Biochemist: Which surface of the target, a flavin reductase from Rhodospirillales, does this nanobody cover?

Target: MKYKNVSIDQTRFRSVLGLFATGVTIVTGMTENKTPVGLTVNAFTSLSLSPPLVLFCLDKKTASIDAFDRGNGFALNMLNEDQKNLSVIFSTKVEDRFAEVDHTFWDTGVPILNGCLANLECKIESIHSGGDHLIIVGLVERLQQSKNGRPLLYFKGDYAQISTAK

Starting nanobody: QVQLQESGGGLVQAGGSLRLSCAASGTIYGPNIMGWYRQAPGKEREFVAAINSDGFTLYADSVKGRFTISRDNAKNTVYLQMNSLKPEDTAVYYCAVINPFSSLYGNEYYWGQGTQVTVSS

Predicted complex (target, then binder):
Amino acid sequence: MKYKNVSIDQTRFRSVLGLFATGVTIVTGMTENKTPVGLTVNAFTSLSLSPPLVLFCLDKKTASIDAFDRGNGFALNMLNEDQKNLSVIFSTKVEDRFAEVDHTFWDTGVPILNGCLANLECKIESIHSGGDHLIIVGLVERLQQSKNGRPLLYFKGDYAQISTAK
Amino acid sequence: QVQLQESGGGLVQAGGSLRLSCAASGTIYGPNIMGWYRQAPGKEREFVAAINSDGFTLYADSVKGRFTISRDNAKNTVYLQMNSLKPEDTAVYYCAVINPFSSLYGNEYYWGQGTQVTVSS
């Protein structure tokens, strides 16, 4: 697909996008060499109820991009409000990110992070190009949610909390 | 956008201490992470330590217990206290500012120019 020449300042664009409040997730996967991978994303979206599909966007320059091929598993690990530490771990260039990250495995062999607000385990169903990112579509095969969790939120370029309703 | 200025490097005997500092100026967007990386001659740049705005810290195993990272959010300055230095710690040390959200910002790192740390035996 060819794009028209547009002139939107990237700093301004990112600022405006940050007004759309999101959760914070860690996307986990596994390379062909059985090396676990993870990255912090501030958004995924629901796509379909039947079949149960979700998507997230992956920067084409991502070092772990080879873990996200059609048929591979991945998980979306929705962070709770006290899990900001995972965002640090998965945003820094450390040699073994999973050494100090509490996790388990479900059906696909990718890490499922413990203590999250929710986890979705997926198989990659399709991959599409969208500018400088890939759109990774996942078929949801297993999920869980915490009973009493509160989400880690991102709004206006910073972390946020849900308010306690009266 | 972000400009980073490191200081505090130098020559020290094994077992000694150094304190590095790095001031960030310009616009820092998002819940940023400040950190330190190092590169020894003939080796790839490696992670040393990181700290977020809430004070959560992460250390490479090779420096755990010897190095302490801290930050002053009001001054946008990160510090690395390096104790019990070894010849293996000899490297150029780079300050970094990291945005944690790869889907919105990609893998954006802002780097300083580096400061040399040399530990003699």
């Amino acid at each position: 697909m060819k794009y028209k020449n547009v002139s939107i300042d990237q700093t301004r664009f990112r600022s405006v996008l940050g007004l759309f409040a999101t959760g914070v997730t860690i996307v986990t996967g596994m390379t062909e060499n059985k090396t676990p991978v993870g990255l912090t994303v501030n958004a995924f979206t629901s796509l379909s109820l039947s079949p149960p599909l979700v998507l997230f966007c992956l920067d084409k320059k991502t070092a772990s991009i080879d873990a996200f091929d059609r048929g591979n598993g991945f998980a979306l690990n929705m962070l709770n409000e006290d899990q900001k530490n995972l965002s640090v771990i998965f945003s820094t260039k450390v040699e073994d990110r999973f050494a100090e990250v509490d996790h388990t495995f479900w059906d696909t062999g990718v890490p499922i992070l413990n203590g999250c607000l929710a986890n979705l385990e997926c198989k990659i169903e399709s991959i599409h190009s969208g500018g400088d990112h890939l759109i990774i579509v996942g078929l949801v095969e297993r999920l869980q949610q915490s009973k009493n969790g509160r989400p880690l939120l991102y709004f206006k370029g910073d972390y946020a909390q849900i308010s306690t309703a009266k | 956008q972000v400009q980073l200025q490191e200081s505090g490097g130098g020559l020290v005997q094994a077992g000694g201490s150094l304190r590095l500092s790095c001031a960030a100026s310009g616009t820092i967007y998002g819940p940023n992470i400040m950190g330190w990386y190092r590169q020894a001659p003939g080796k790839e740049r490696e992670f040393v330590a990181a700290i977020n705005s809430d004070g959560f810290t992460l250390y490479a195993d090779s420096v755990k217990g010897r190095f302490t990272i801290s930050r002053d959010n009001a001054k946008n300055t990160v510090y690395l206290q390096m104790n019990s230095l070894k010849p293996e710690d000899t490297a150029v040390y780079y300050c970094a500012v990291i945005n944690p959200f790869s889907s919105l910002y990609g893998n954006e790192y802002y780097w300083g120019q580096g400061t040399q740390v040399t530990v003699s035996s």

Structural biologist: It covers the target's helix and loop from Lys84 to Val94, a neighbouring patch around Thr40, Asn42, Tyr154 and Tyr159, and the helix carrying Arg14. All structures and outcomes here are computed, with nothing measured in a lab. Numbering is sequential along each chain, not an antibody scheme.

Biochemist: The first trial is D54Y+S102T+L104F. The binder's Asp54 forms a salt bridge with target Lys84, Ser102 hydrogen-bonds to the Thr40 backbone, and Leu104 touches Leu17. What happens?

Structural biologist: Predicted affinity is about the same, so the starting design stays. Tyr54 lies against target Lys84 and Tyr159, hydrogen-bonding to Asp158 and the Tyr159 backbone. Phe104 adds target Ala43, while Thr102 loses the hydrogen bond. Gains and losses may cancel.

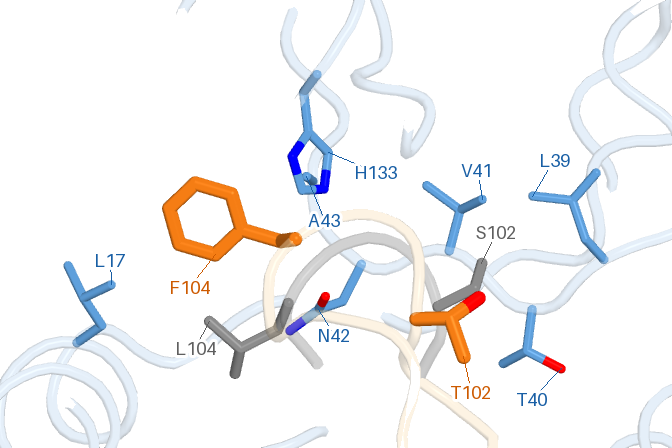
L104F and S102T, with old side chains gray, new ones orange, and target residues including Leu17, Thr40 and Ala43 blue. Only one of the repeated predictions is pictured each time, with dashes for its possible hydrogen bonds; the description keeps to bonds found in a majority of the models.

Biochemist: And Y29V+I33K+E108F? Binder Tyr29 touches target Ser15 and Gly157, Ile33 rests on Val88, and Glu108 pairs with Arg14.

Structural biologist: Predicted affinity is far lower, and the mutations are dropped. The binder cannot be placed reliably, so there are no new contacts to interpret. A charge beside hydrophobic Val88 and the loss of a salt bridge are both plausible causes.

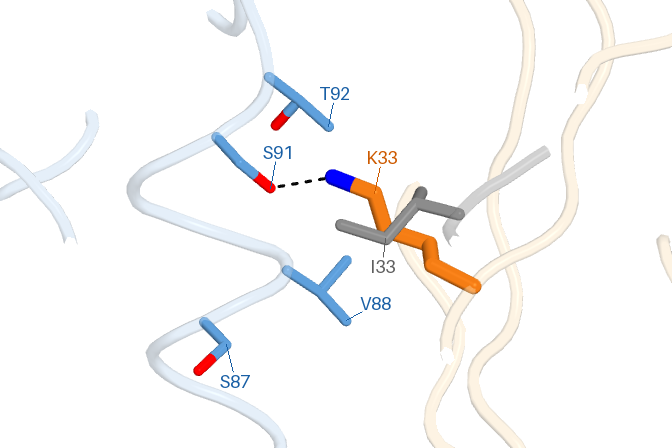
I33K with target Ser87, Val88, Ser91 and Thr92.

Biochemist: What about I33L+P100N+Y109L? Binder Ile33 meets target Val88, Pro100 only grazes the area around Ser91, and Tyr109 lies along Lys93, hydrogen-bonding to the Ser91 and Lys93 backbones.

Structural biologist: The modelled interaction gets weaker, so the start is retained. Leu33 still meets Val88 and Asn100 contacts Ser91, but Leu109 has no lasting partner. Losing the tyrosine's bonds may contribute, though this trial cannot separate the mutations.

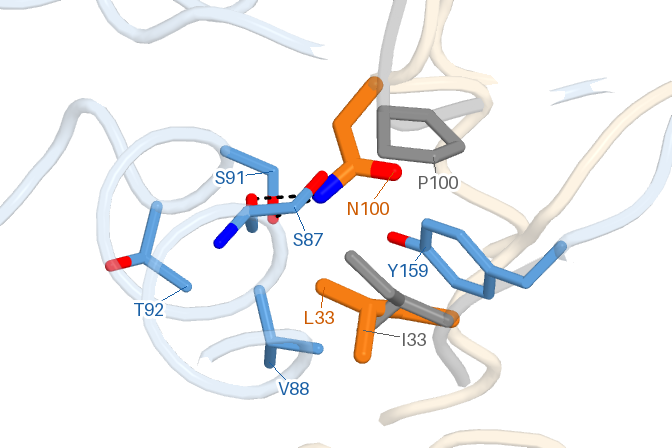
I33L and P100N near target Val88, Ser91 and Tyr159.

Biochemist: F101P+G106Q+Y109L removes that tyrosine too. Binder Phe101 sits against target Val24, Thr40, Asn42, Tyr154 and Tyr159, and Gly106 brushes Asp59.

Structural biologist: This set is predicted to be tolerated, without displacing the start. Pro101 keeps only Thr40, Gln106 contacts Asp59, and Leu109 again has no partner. New contacts elsewhere, including a hydrogen bond from binder Asn107 to target Ser91, may compensate.

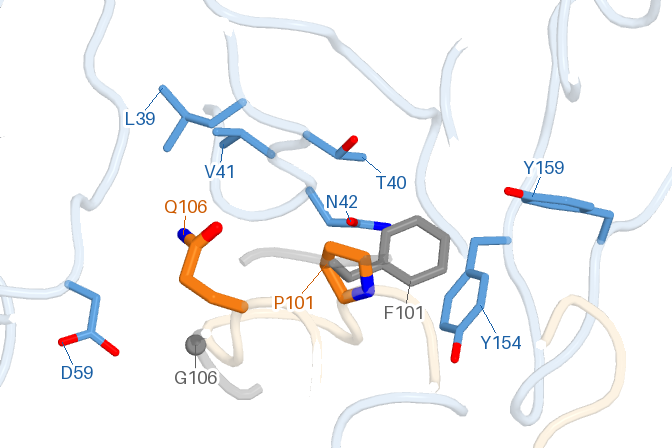
F101P and G106Q with target Thr40, Asp59 and Tyr154.

Biochemist: What does F101L do alone, in that same patch?

Structural biologist: The predicted effect is neutral, and Phe101 stays. Leucine touches just target Asn42 and Tyr154, which suggests that the ring's wider contacts add little in this design.

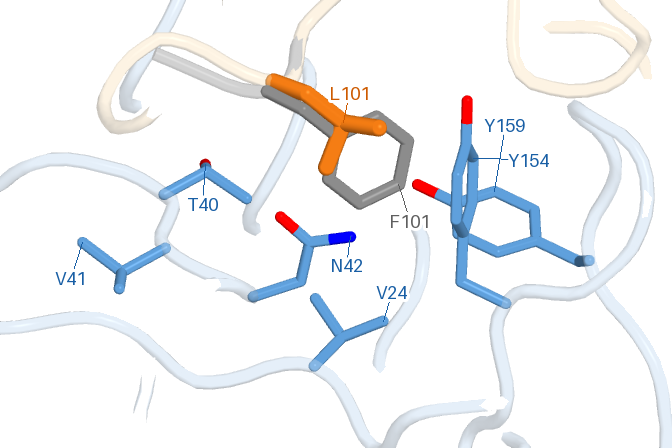
F101L among target Val24, Asn42, Tyr154 and Tyr159.

Biochemist: In CDR2, Phe56 lies on target Asn85, Val88 and Ile89. How does F56W fare?

Structural biologist: Predicted affinity is higher, making this the best design so far. Trp56 touches the same residues, so its larger ring probably covers this mostly hydrophobic helix face more fully.

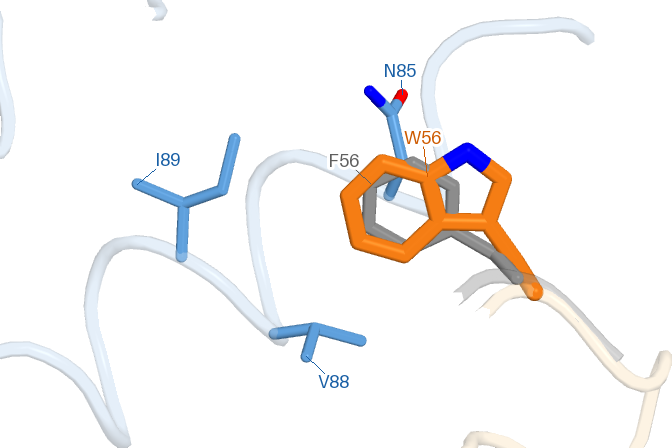
F56W beside target Asn85, Val88 and Ile89.

Biochemist: On that background comes P31A+Y105F+N107P. Here binder Pro31 contacts target Tyr154 and Tyr159, Tyr105 contacts His133, and Asn107 hardly reaches Ser91.

Structural biologist: The modelled interaction gets stronger, and all three carry forward. Ala31 adds target Asp158 and a backbone hydrogen bond with Gly157, Phe105 keeps His133, and Pro107 settles against Ser91. Alanine has the backbone NH that proline lacks, and Pro107 may stiffen CDR3, but no mutation can be credited individually.

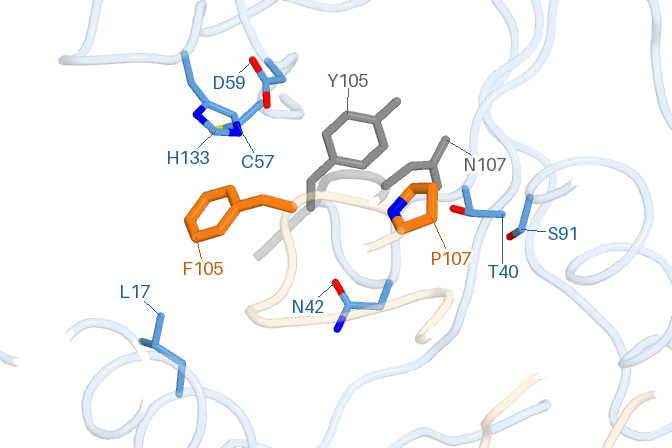
Y105F and N107P with target Leu17, Ser91 and His133.

Biochemist: Ser53 in CDR2 has no consistent target contact. What comes of S53R?

Structural biologist: Predicted affinity hardly moves, so serine stays. Arg53 forms a salt bridge with target Asp158, but the cost of desolvating and ordering the charges may offset it.

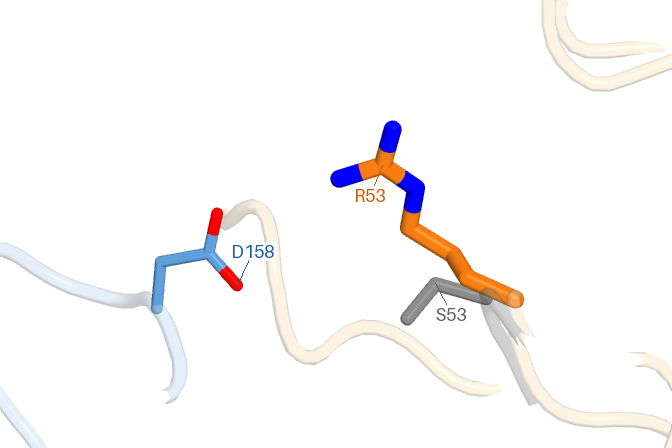
S53R and target Asp158.

Biochemist: Next is G30H+N52V+L58I. Binder Gly30 shares a backbone hydrogen bond with target Gly157, Asn52 touches Val88, and Leu58 touches Val88, Ile89 and Val94.

Structural biologist: The combination is predicted to be damaging and is discarded. His30 loses the backbone bond, Val52 keeps Val88, and Ile58 retains only Ile89. CDR3 also loses some contacts. Perhaps glycine permits a close approach that histidine cannot, though reduced packing at position 58 could matter too.

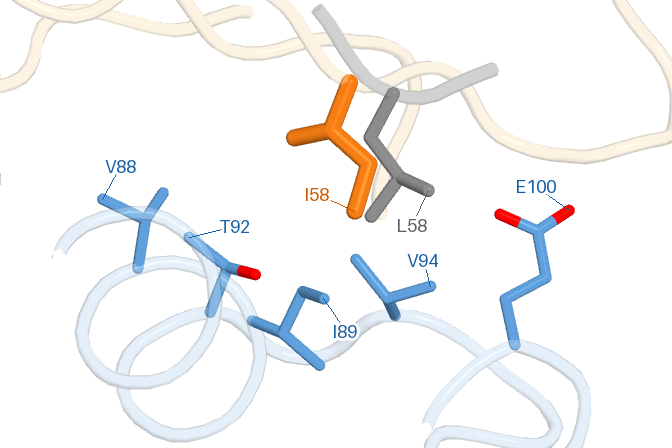
L58I with target Val88, Ile89 and Val94.

Biochemist: And I33V+P100L+S102F? Binder Ile33 touches target Val88, the Pro100 backbone now hydrogen-bonds to Thr40, and Ser102 just skims Arg14.

Structural biologist: The predicted effect is positive, giving a new best design so far. The binder shifts, and Phe102 nestles among target Val24, Thr40, Asn42, Ser87, Ser91, Tyr154 and Tyr159, with a backbone hydrogen bond to Asn42. Val33 keeps Val88, the Leu100 backbone bonds to Tyr154, and binder Phe101 reaches Arg14. Filling that partly aromatic pocket is a plausible explanation, although the mutations come together.

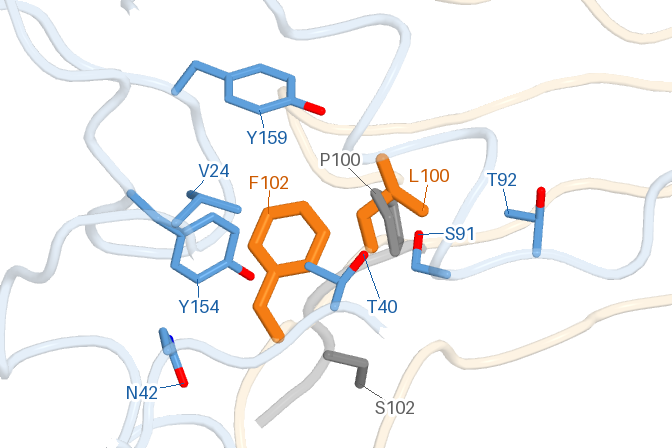
S102F and P100L, with the old binder laid onto the new pose, near target Val24, Asn42, Tyr154 and Tyr159.

Biochemist: What about A31P+W56F+P107N, which restores starting residues? Binder Ala31 bonds to target Gly157 and touches Tyr154, Asp158 and Tyr159, Trp56 covers the Val88 helix, and Pro107 now only brushes Ser91.

Structural biologist: Predicted affinity is lower, so the reversions are not kept. Phe56 meets the same helix residues and Asn107 bonds to the Ser91 backbone, but binder positions 30 and 31 both lose their backbone bonds to Gly157. That fits a role for this pairing, the larger ring, or both.

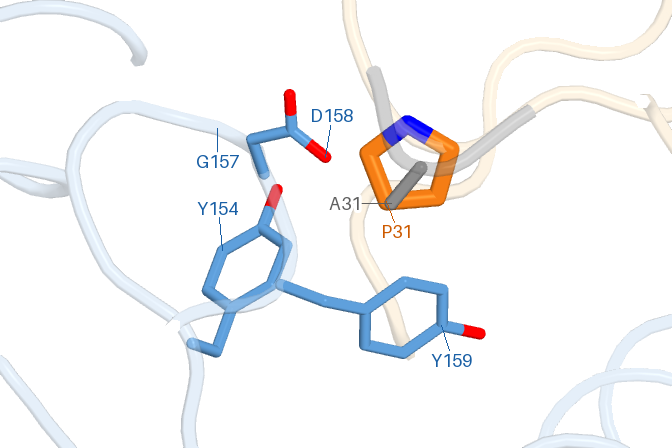
A31P with target Tyr154, Gly157, Asp158 and Tyr159.

Biochemist: Ala50 in CDR2 has no consistent target contact. What comes of A50V?

Structural biologist: It is predicted to be advantageous and joins the best design so far. Val50 reaches target Val94, probably filling a small hydrophobic gap.

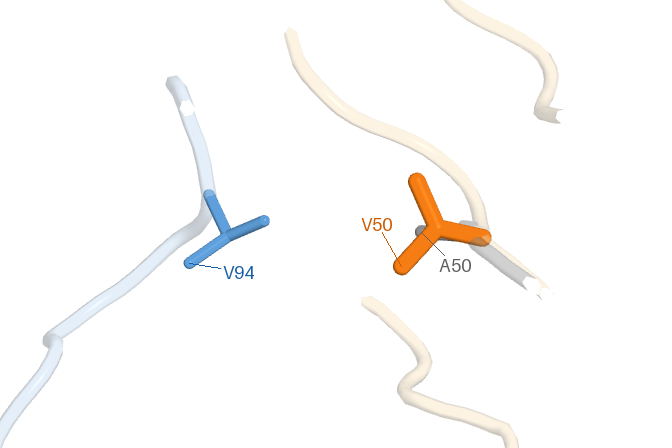
A50V and target Val94.

Biochemist: Binder Leu58 also touches Val94. How does L58W fare?

Structural biologist: The predicted effect is negative, so leucine stays. Trp58 contacts target Val94 and Glu100 and hydrogen-bonds to the Glu95 backbone. However, binder Asp61 loses its bond to Glu95 and sits near target Asp96 instead, while binder Glu46 approaches Glu95. The bulky ring may force a poorer fit against this acidic loop.

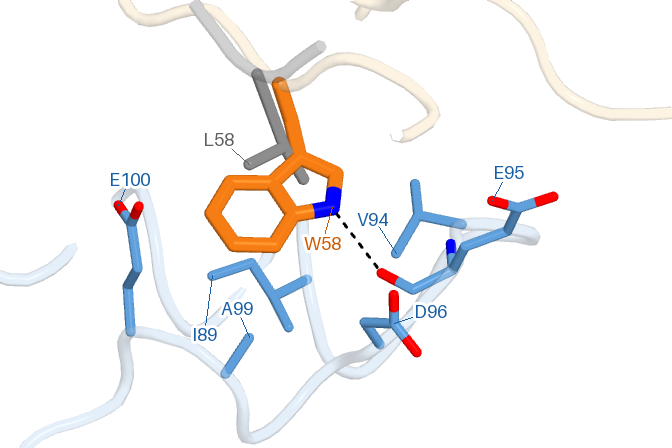
L58W near target Val94, Glu95, Asp96 and Glu100.

Biochemist: And F102W, where phenylalanine occupies the pocket by target Asn42, Tyr154 and Tyr159?

Structural biologist: The modelled interaction is essentially unchanged, and Phe102 remains. Tryptophan keeps most contacts and hydrogen-bonds to target Ser91, but loses the backbone bond with Asn42, possibly an even trade.

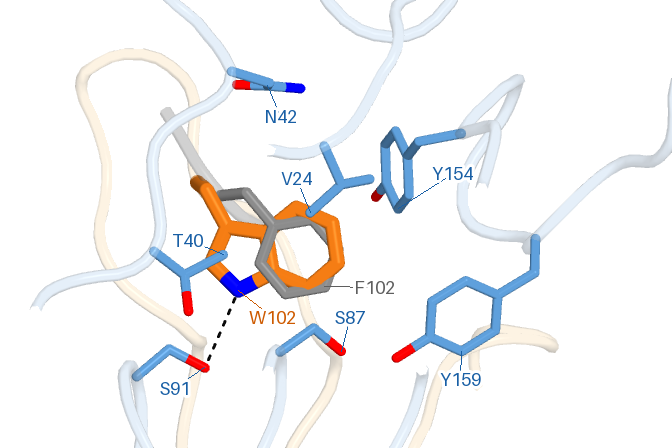
F102W among target Asn42, Ser91, Tyr154 and Tyr159.

Biochemist: Binder Phe105 now lies against target Gln10, Phe13, Arg14 and Leu17. What does F105L do?

Structural biologist: It is predicted to be tolerated, but is not adopted. Leu105 keeps only Gln10 and Arg14, suggesting that the ring's other contacts contribute little.

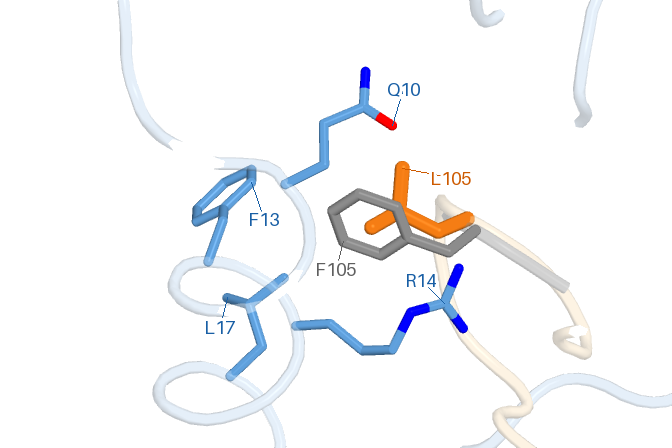
F105L with target Gln10, Phe13, Arg14 and Leu17.

Biochemist: Which design is best overall?

Structural biologist: The one carrying P31A+I33V+A50V+F56W+P100L+S102F+Y105F+N107P, whose predicted affinity is far higher than the start's.

Its sequence: QVQLQESGGGLVQAGGSLRLSCAASGTIYGANVMGWYRQAPGKEREFVAVINSDGWTLYADSVKGRFTISRDNAKNTVYLQMNSLKPEDTAVYYCAVINLFFSLFGPEYYWGQGTQVTVSS

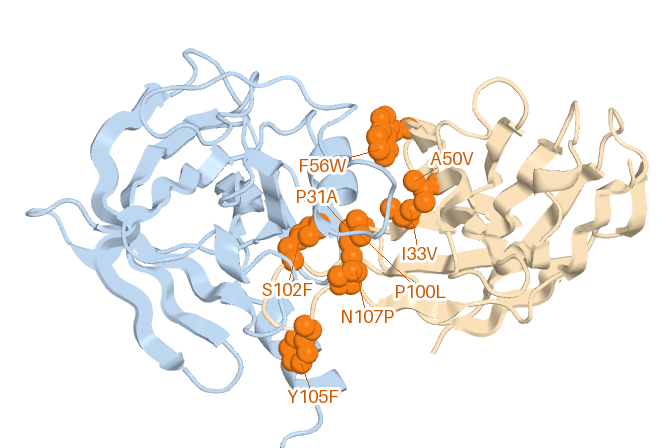
The whole final complex, with the target pale blue, the binder pale orange, and side chains that differ from the start as orange spheres.

Biochemist: So what does this target want from a binder?

Structural biologist: The predictions favor hydrophobic side chains sized to each site. The clearest cases, from single mutations, are binder Trp56 on the target's Val88 helix and Val50 against Val94. Combined mutations support an aromatic residue at binder position 102, in the pocket by target Tyr154 and Tyr159, and small Gly30 and Ala31 pairing with the Gly157 backbone. The best design also keeps an aliphatic residue at 33 and salt bridges from Asp54 to target Lys84 and Glu108 to Arg14, though none is tested alone. Position 105 accepts leucine, as does 101 in the starting pose.

The predictions argue against tryptophan at 58 and, less certainly, against histidine at 30 or a charge at 33. Extra polar contacts with target Asp158 bring no predicted gain in these trials.